# Side-chain changes in an antibody Fv against an AsnC family regulator

The target is an AsnC family transcriptional regulator from Pseudomonadota.

Target sequence: MTFIVMVELERERIDQLDAFRRIVRKEVQVQQCYYVTGEADFTLICTARNMADFEALTQRLFFENANVRRFRTSVVMDRAKVGLSVSTEEE

Starting antibody Fv: VH: QVQLQESGPGLVKPSETLSLTCTVSGGSIRYNDWSWVRQPPGKGLEWIGYIEHDGRTYYNPSLKSRLTISVDMSKSQFSLTLSSATAADTAVYYCARIFIYDDLPIARYWGQGTLVTVSS VL: DIVMTQSPLSLPVTPGEPASISCRSSQSLVYSLGRNGLAWYLQKPGQSPQLLIYLASNRTSGVPDRFSGSGSGTDFTLKISRVEAEDVGVYYCMQNFERPPTFGQGTRLEIK

The two are predicted to dock like this:
């Protein structure tokens, strides 16, 4: 199963952002992590075997991390298109 | 680590305003969500309300007409006021930091609590 | 408001024996993918409440595996497989499915 997770941190201190990046980089179930604009600080692409496995992931990454104040989950129903390439030929 | 400490007068006269402050240390007041919970002596827990980091408030309907929760970012404090106090408002008051999981608020870090007695 | 009803309200237990606490909600707490907005707290004597279980069945870090939560919809159970002296206190269920969160009346667990 694939999940899109928007994470909000206590971002008053820059060391909290770096600490979160280090945790996420070690986590094999986090496939992608983006530092984003808007109310959320990070958007993650996570994979899990099932919902219980995902909840265990969120417990260790977010719930038990005092640096995290909120997260929101979207379950991916279909991977209609996946890619990161950017064309430079037009415009 | 985040630490929370309630403070305020231990005695409030009936019809006066009950007023409490929670001082936050080891964490940001600005980027977190905060709650008040109370417990009458020898009784169960009652959720009072919480305030989100953007200033939105969510109040227990039974208290809403008398209740204000606010944040003072300059003092790293958040506050509770409850007007027109009665003996029914006698309780231990806890402040807490909320973690929000898919819009489900959960009180994760708690203060030690402070007793407020409403009596003449 | 969602009303949370606990039973029993008083639970004397011999050390080493199992314990079971029931919690019922006035409406379904199922919100997403079969998940339930229900938590369990323990308040030990003279202490602030501490979170044991969230989403009906997820133990928080540091909570022993002798604690387990189960149930769905309107009926929930907290079980302690082998009660220890440190487990004494008042257990509260709480719904966070709908604002405002509401608590059960509490179950006082005591050692006989």

The structures described here are predictions, and every verdict on binding is computed from them rather than measured.

## Light CDR2 and the target's helical face

The first candidate, light Ser61Lys (each chain is numbered sequentially), is predicted to hold the target more tightly than the starting design. Both residues rest against target Glu64 and hydrogen-bond to it through their backbone. The contacts do not explain the gain, although a positive charge near the glutamate plausibly helps. This candidate becomes the incumbent, the best design so far, on which further changes are made.

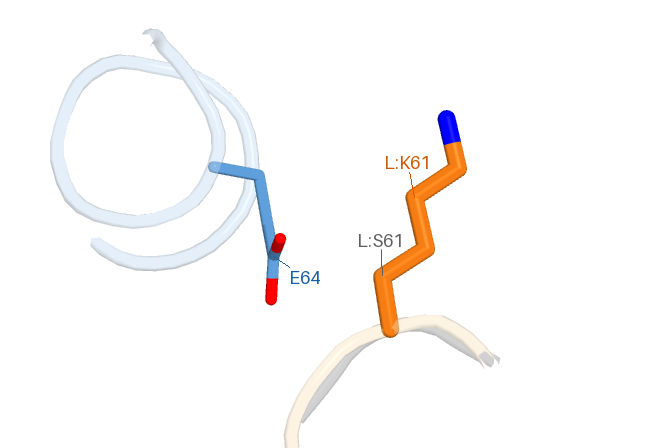
Light Ser61Lys beside target Glu64, with the old side chain in gray, the new one in orange and the target in blue. Here and below, any dashes link polar atoms that lie close in one sampled model; the text counts only contacts that most of the models share.

By the model's reckoning, light Tyr54Arg/Leu55Val/Asn58Arg is a far weaker binder than the incumbent. Beforehand, light Tyr54 lies against target Gln59 and Phe63 and hydrogen-bonds to the former, while light Asn58 bonds to target Glu55, which light Leu55 only grazes. The candidate cannot be placed reliably on the target, so no single change can be blamed.

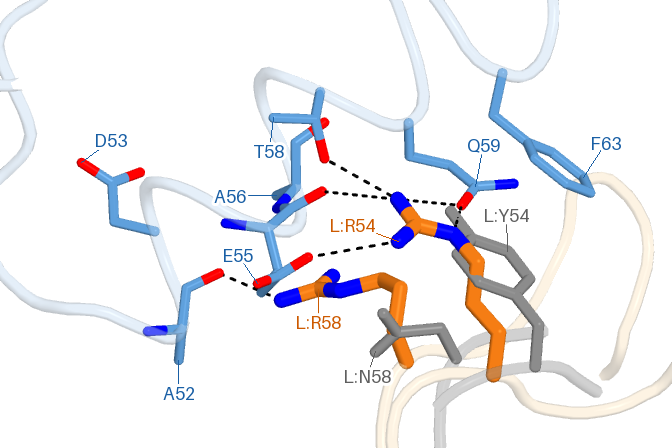
Light Tyr54Arg/Asn58Arg near target Glu55, Gln59 and Phe63.

For heavy Tyr101Gln/light Thr60Val, the computed verdict is improved binding, and both changes are kept. The glutamine lies against target Phe71 as the tyrosine did, and the valine preserves the contact with target Phe63, whose ring may prefer a wholly nonpolar neighbor. Elsewhere, heavy Ser28 gains a hydrogen bond to target Glu12, and light Tyr54 loses its bond to target Gln59. Neither change can take sole credit.

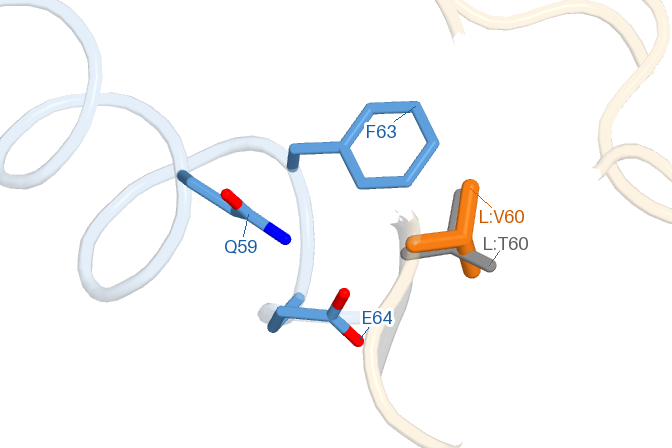
Light Thr60Val with target Gln59, Phe63 and Glu64.

In brief, the prediction for heavy Tyr31Phe/light Tyr54Ser is much worse. In the incumbent, heavy Tyr31 covers the target loop from Glu10 to Glu12, and light Tyr54 covers target Gln59 and Phe63. The candidate yields no dependable complex. Removing the light-chain ring may be costly, but the missing heavy-chain hydroxyl could also matter.

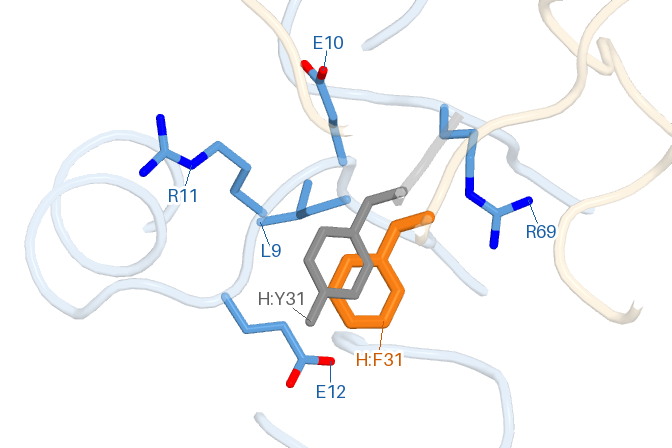
Heavy Tyr31Phe beside target Glu10, Arg11, Glu12 and Arg69.

Assessed next is light Arg59Leu/Val60Ser, whose modelled binding is weaker than the incumbent's. Light residue 59 keeps its backbone hydrogen bond to target Gln59, but the serine only brushes target Phe63, where the valine sat closely. Lost nonpolar contact is the likelier cause, despite a new bond from heavy Arg108 to that phenylalanine's backbone.

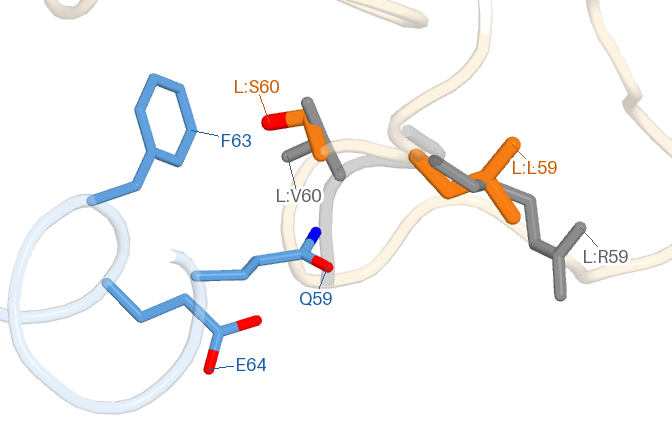
Light Arg59Leu/Val60Ser with target Gln59, Phe63 and Glu64.

## The heavy-chain loops and their light-chain neighbors

Heavy Tyr31Ser/Asp102Glu leaves the predicted hold looser. The serine retains the backbone bond to target Arg69 and contact with Glu10, but no longer reaches Arg11 or Glu12. The glutamate preserves the aspartate's bonds to target Phe71 and Thr73 and adds contact with Arg72 and Thr73. Heavy Ser28 also parts from target Glu12, and light Arg35 from target Glu55. The uncovered target loop seems the likelier problem.

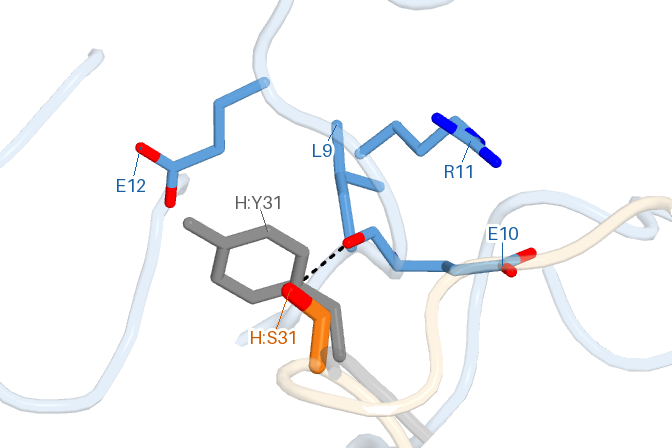
Heavy Tyr31Ser beside target Leu9, Glu10, Arg11 and Glu12.

The model rates heavy Arg108Lys about as good a binder as the incumbent, which stays. Lysine still lies against target Phe63 and bonds to its backbone, but the salt bridge to target Glu64 disappears, as does light Lys61's backbone bond to that residue. The gains and losses appear to cancel.

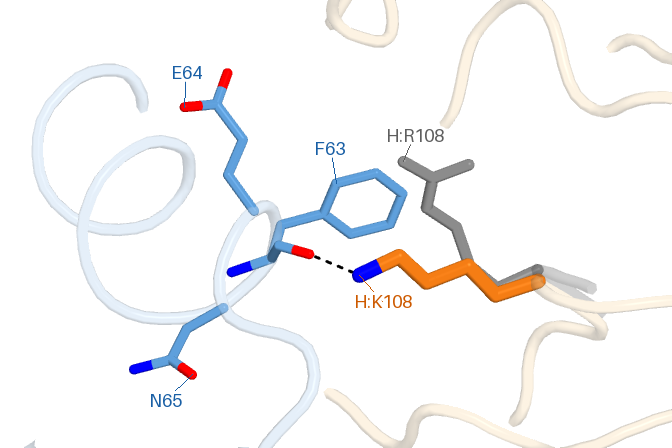
Heavy Arg108Lys with target Phe63, Glu64 and Asn65.

Heavy Ile98Leu/light Asn58Arg returns a prediction of improved binding and becomes the incumbent. Heavy residue 98 only grazes target Arg69 in either form. The arginine trades the asparagine's hydrogen bond to target Glu55 for one to Gln59, and lies along Glu55 and Ala56. Its longer reach across the helix probably helps, though it is not tested alone.

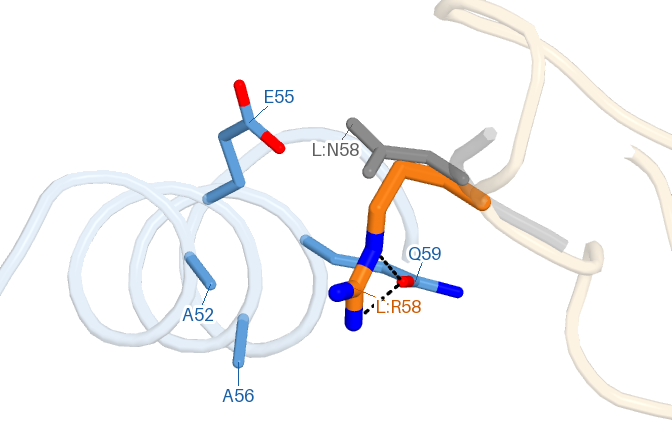
Light Asn58Arg with target Ala52, Glu55, Ala56 and Gln59.

Put briefly, heavy Asn32Arg/heavy His53Trp/light Val60Phe is computed to be far worse. The original residues respectively hydrogen-bond to target Glu10, hydrogen-bond to Arg69 and rest on Phe63. Every replacement is larger, so crowding is plausible, but there is no trustworthy structure to confirm it.

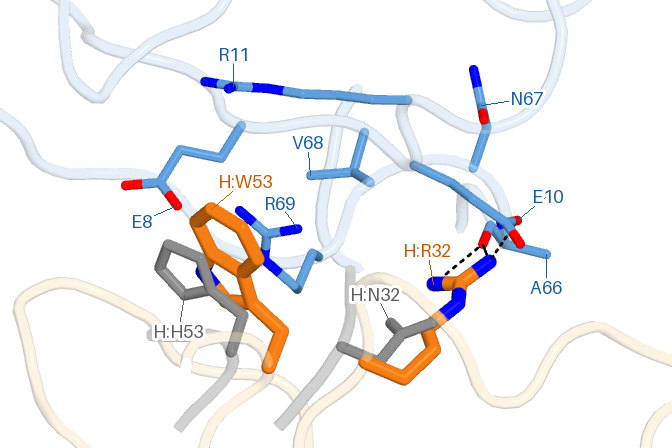
Heavy Asn32Arg/His53Trp near target Glu10, Arg11 and Arg69.

For heavy Tyr31Leu/Ile106Pro, expected binding falls far below the incumbent's, and no bound arrangement is convincing. The tyrosine had touched target Arg11 and bonded through its backbone to Arg69, whereas the isoleucine scarcely reached target Phe63. Losing the ring, constraining heavy CDR3 with proline, or both could be responsible.

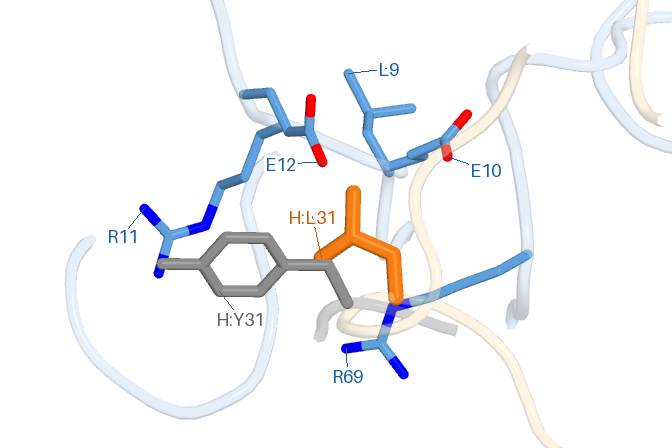
Heavy Tyr31Leu, laid onto the earlier design's pose, near target Glu10, Arg11, Glu12 and Arg69.

Heavy Leu98Glu/light Leu55Tyr greatly loosens the modelled hold. In the incumbent, heavy Leu98 hardly meets target Arg69, and light Leu55 rests against target Glu55. The new contacts are too uncertain to describe. A charge at a formerly nonpolar position may disturb heavy CDR3, or the tyrosine may crowd the target helix.

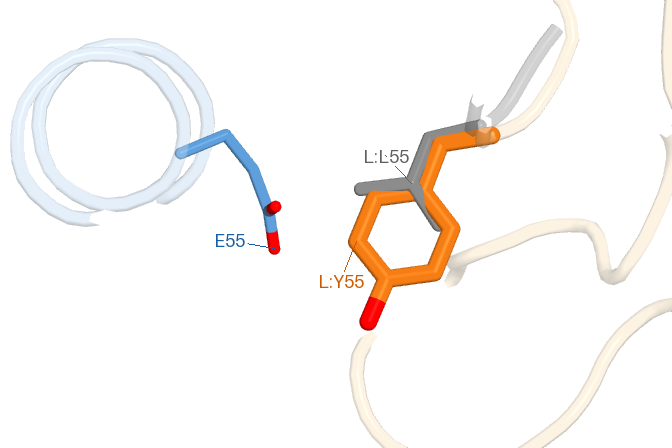
Light Leu55Tyr beside target Glu55.

As the model has it, light Arg59Gln binds about as well as the incumbent, and it is not adopted. The hydrogen bond to target Gln59 comes from the binder's backbone and survives, as it did with leucine. This side chain seems to matter little, which strengthens the case against the earlier light Val60Ser.

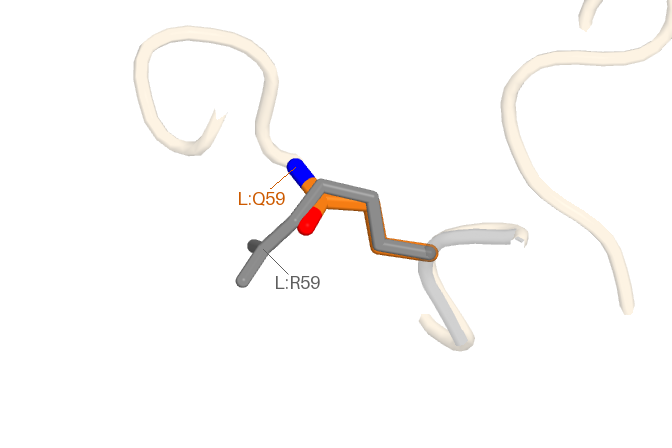
Light Arg59Gln, with no target residue close enough to be drawn.

## The target strand and its flanks

The computed call on heavy His53Asn/light Tyr31Ala/light Arg35Leu is stronger binding, and all three changes are carried forward. The asparagine keeps the histidine's contact and hydrogen bond with target Arg69, while light residue 31 has no steady contact in either form. The leucine stays against target Glu55 but gives up Met51. Light Leu33 shifts from target Met51 to Thr73, and heavy Asp102 settles against target Arg72 and Thr73. Together, the smaller side chains may allow a closer fit to the strand.

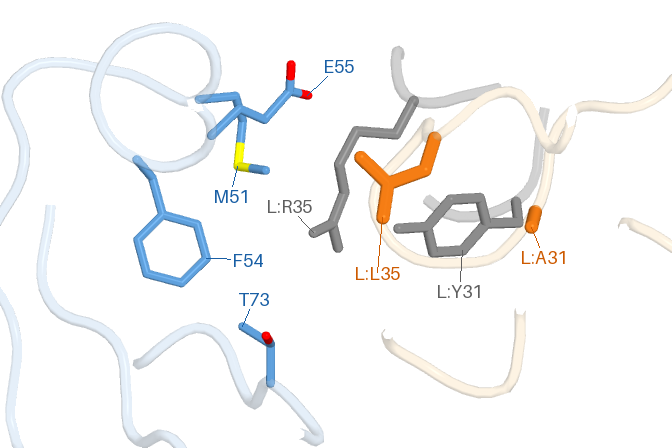
Light Tyr31Ala/Arg35Leu with target Met51, Phe54, Glu55 and Thr73.

In a word, the predicted effect of heavy Asn53Lys is neutral, and the asparagine stays. Lysine still touches target Arg69, but loses the hydrogen bond and brings positive charge near target Arg11 and Arg69. The contacts do not explain why this is tolerated.

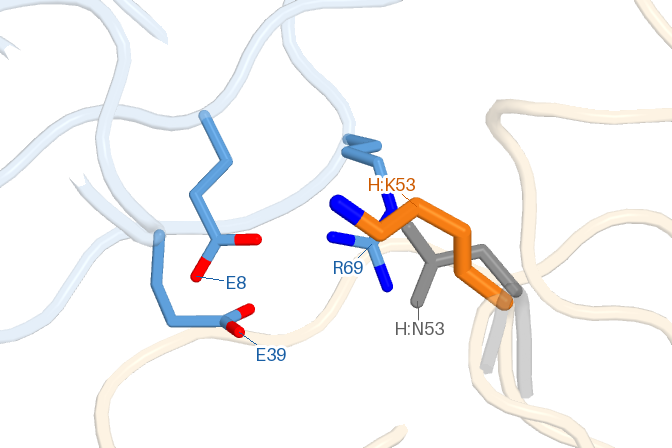
Heavy Asn53Lys with target Glu8, Glu39 and Arg69.

When heavy Glu52Leu/heavy Gln101Asn/light Lys61Ser is assessed, its computed binding is weaker than the incumbent's. Leucine abandons the salt bridge to target Arg70, and heavy Asn32 loses its bond to target Glu10. Heavy residue 101 still meets target Phe71, and light residue 61 still meets target Glu64. Both the lost bridge and the reversal of the favorable light Ser61Lys may contribute.

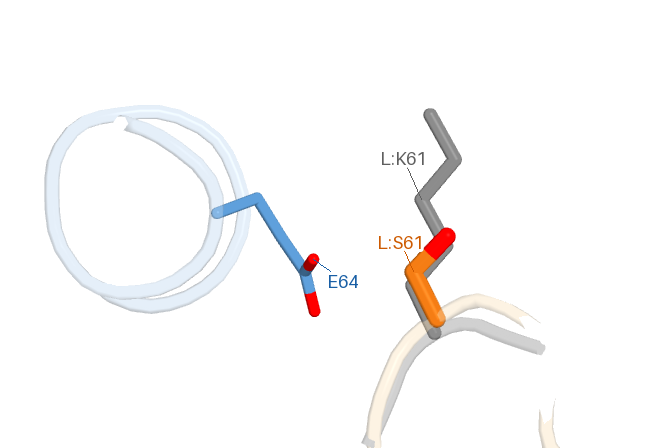
Light Lys61Ser beside target Glu64.

Heavy Ser28Asn/heavy Phe99Tyr/light Lys61Phe is expected to loosen the binder's hold. The asparagine preserves the bonds to target Glu10 and Glu12. The tyrosine remains among target Phe62, Phe63 and Phe71 and bonds to the Phe63 backbone, but leaves Val68. Light Phe61 keeps target Glu64 and adds Gln59, while heavy Asp103 loses its salt bridge to target Arg72. That loss, a hydroxyl in a nonpolar patch or the missing lysine charge could each be costly.

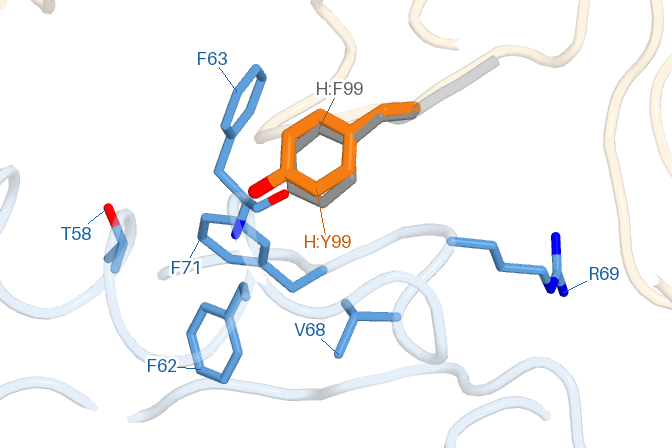
Heavy Phe99Tyr among target Phe62, Phe63, Val68 and Phe71.

The model judges heavy Arg108Asn a weaker binder than the incumbent. Arginine lay against target Phe63 and paired with Glu64, whereas asparagine makes no lasting contact. Light Lys61 also loses its backbone bond to target Glu64, but it did so in the tolerated heavy Arg108Lys too. Length, positive charge or both therefore seem to matter at heavy position 108.

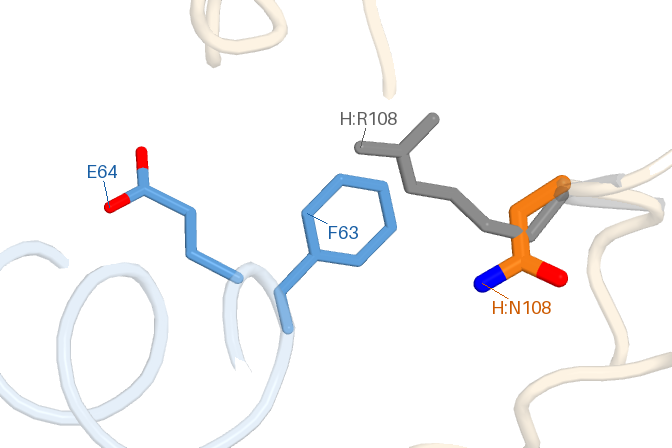
Heavy Arg108Asn with target Phe63 and Glu64.

For heavy Asp103Tyr, the prediction is weakened binding. The tyrosine rests against target Arg72 in place of the aspartate's salt bridge, and heavy Asp33 gains a bridge to target Arg70. Neither apparently makes up for the lost charge pair.

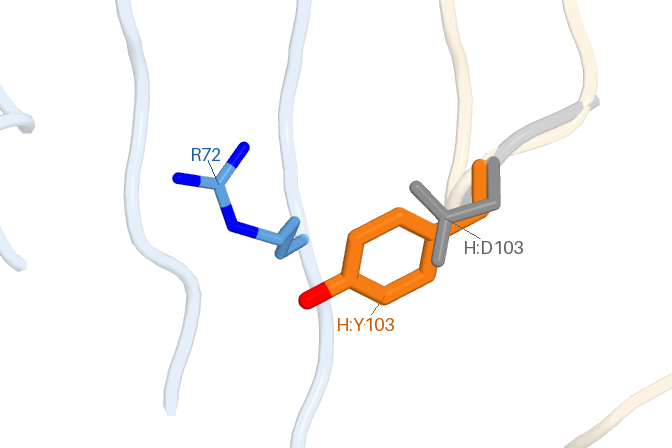
Heavy Asp103Tyr beside target Arg72.

## The interface as a whole

The best design carries heavy His53Asn/Ile98Leu/Tyr101Gln and light Tyr31Ala/Arg35Leu/Asn58Arg/Thr60Val/Ser61Lys. It is predicted to bind far better than the starting design, and its interface is modelled with confidence.

Final sequence: VH: QVQLQESGPGLVKPSETLSLTCTVSGGSIRYNDWSWVRQPPGKGLEWIGYIENDGRTYYNPSLKSRLTISVDMSKSQFSLTLSSATAADTAVYYCARLFIQDDLPIARYWGQGTLVTVSS VL: DIVMTQSPLSLPVTPGEPASISCRSSQSLVASLGLNGLAWYLQKPGQSPQLLIYLASRRVKGVPDRFSGSGSGTDFTLKISRVEAEDVGVYYCMQNFERPPTFGQGTRLEIK

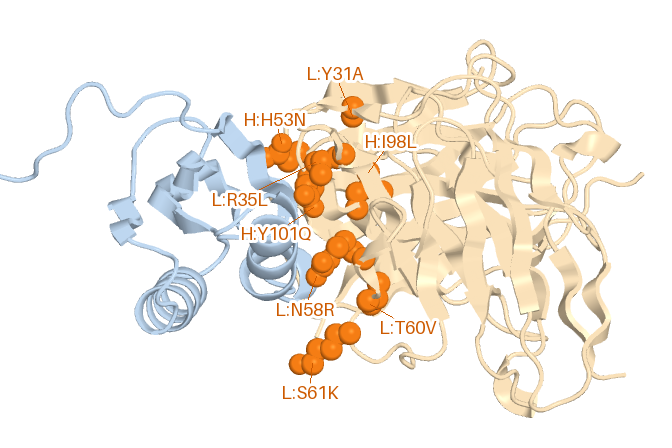
The final complex, with the target in pale blue, the binder in pale orange and the side chains that differ from the start as orange spheres.

Along the target strand, the predictions favor a heavy CDR3 that pairs backbone to backbone with target Arg69 and Phe71, here through heavy Ile100 and Asp102. Acidic side chains complement the strand's charges: heavy Asp33, Glu52 and Asp103 meet target Arg69, Arg70 and Arg72, respectively, although only heavy Asp103 is tested alone. Heavy position 53 and light position 59 are more permissive.

Around target Phe63, they favor nonpolar contact from heavy Phe99 and light Leu51, Tyr54 and Val60. Long, positive side chains suit the neighboring acids, with light Lys61 and either arginine or lysine at heavy position 108 near target Glu64, and probably light Arg58 along target Glu55. Heavy Ser28, Tyr31 and Asn32 cover the target loop from Glu10 to Glu12.

The predictions most directly discourage trading the acid at heavy position 103 for a ring, or placing a short, neutral residue at heavy position 108. On the less certain evidence of combined changes, they also discourage replacing heavy Tyr31, Glu52 or Phe99 or light Tyr54, and making light position 60 either small and polar or bulky.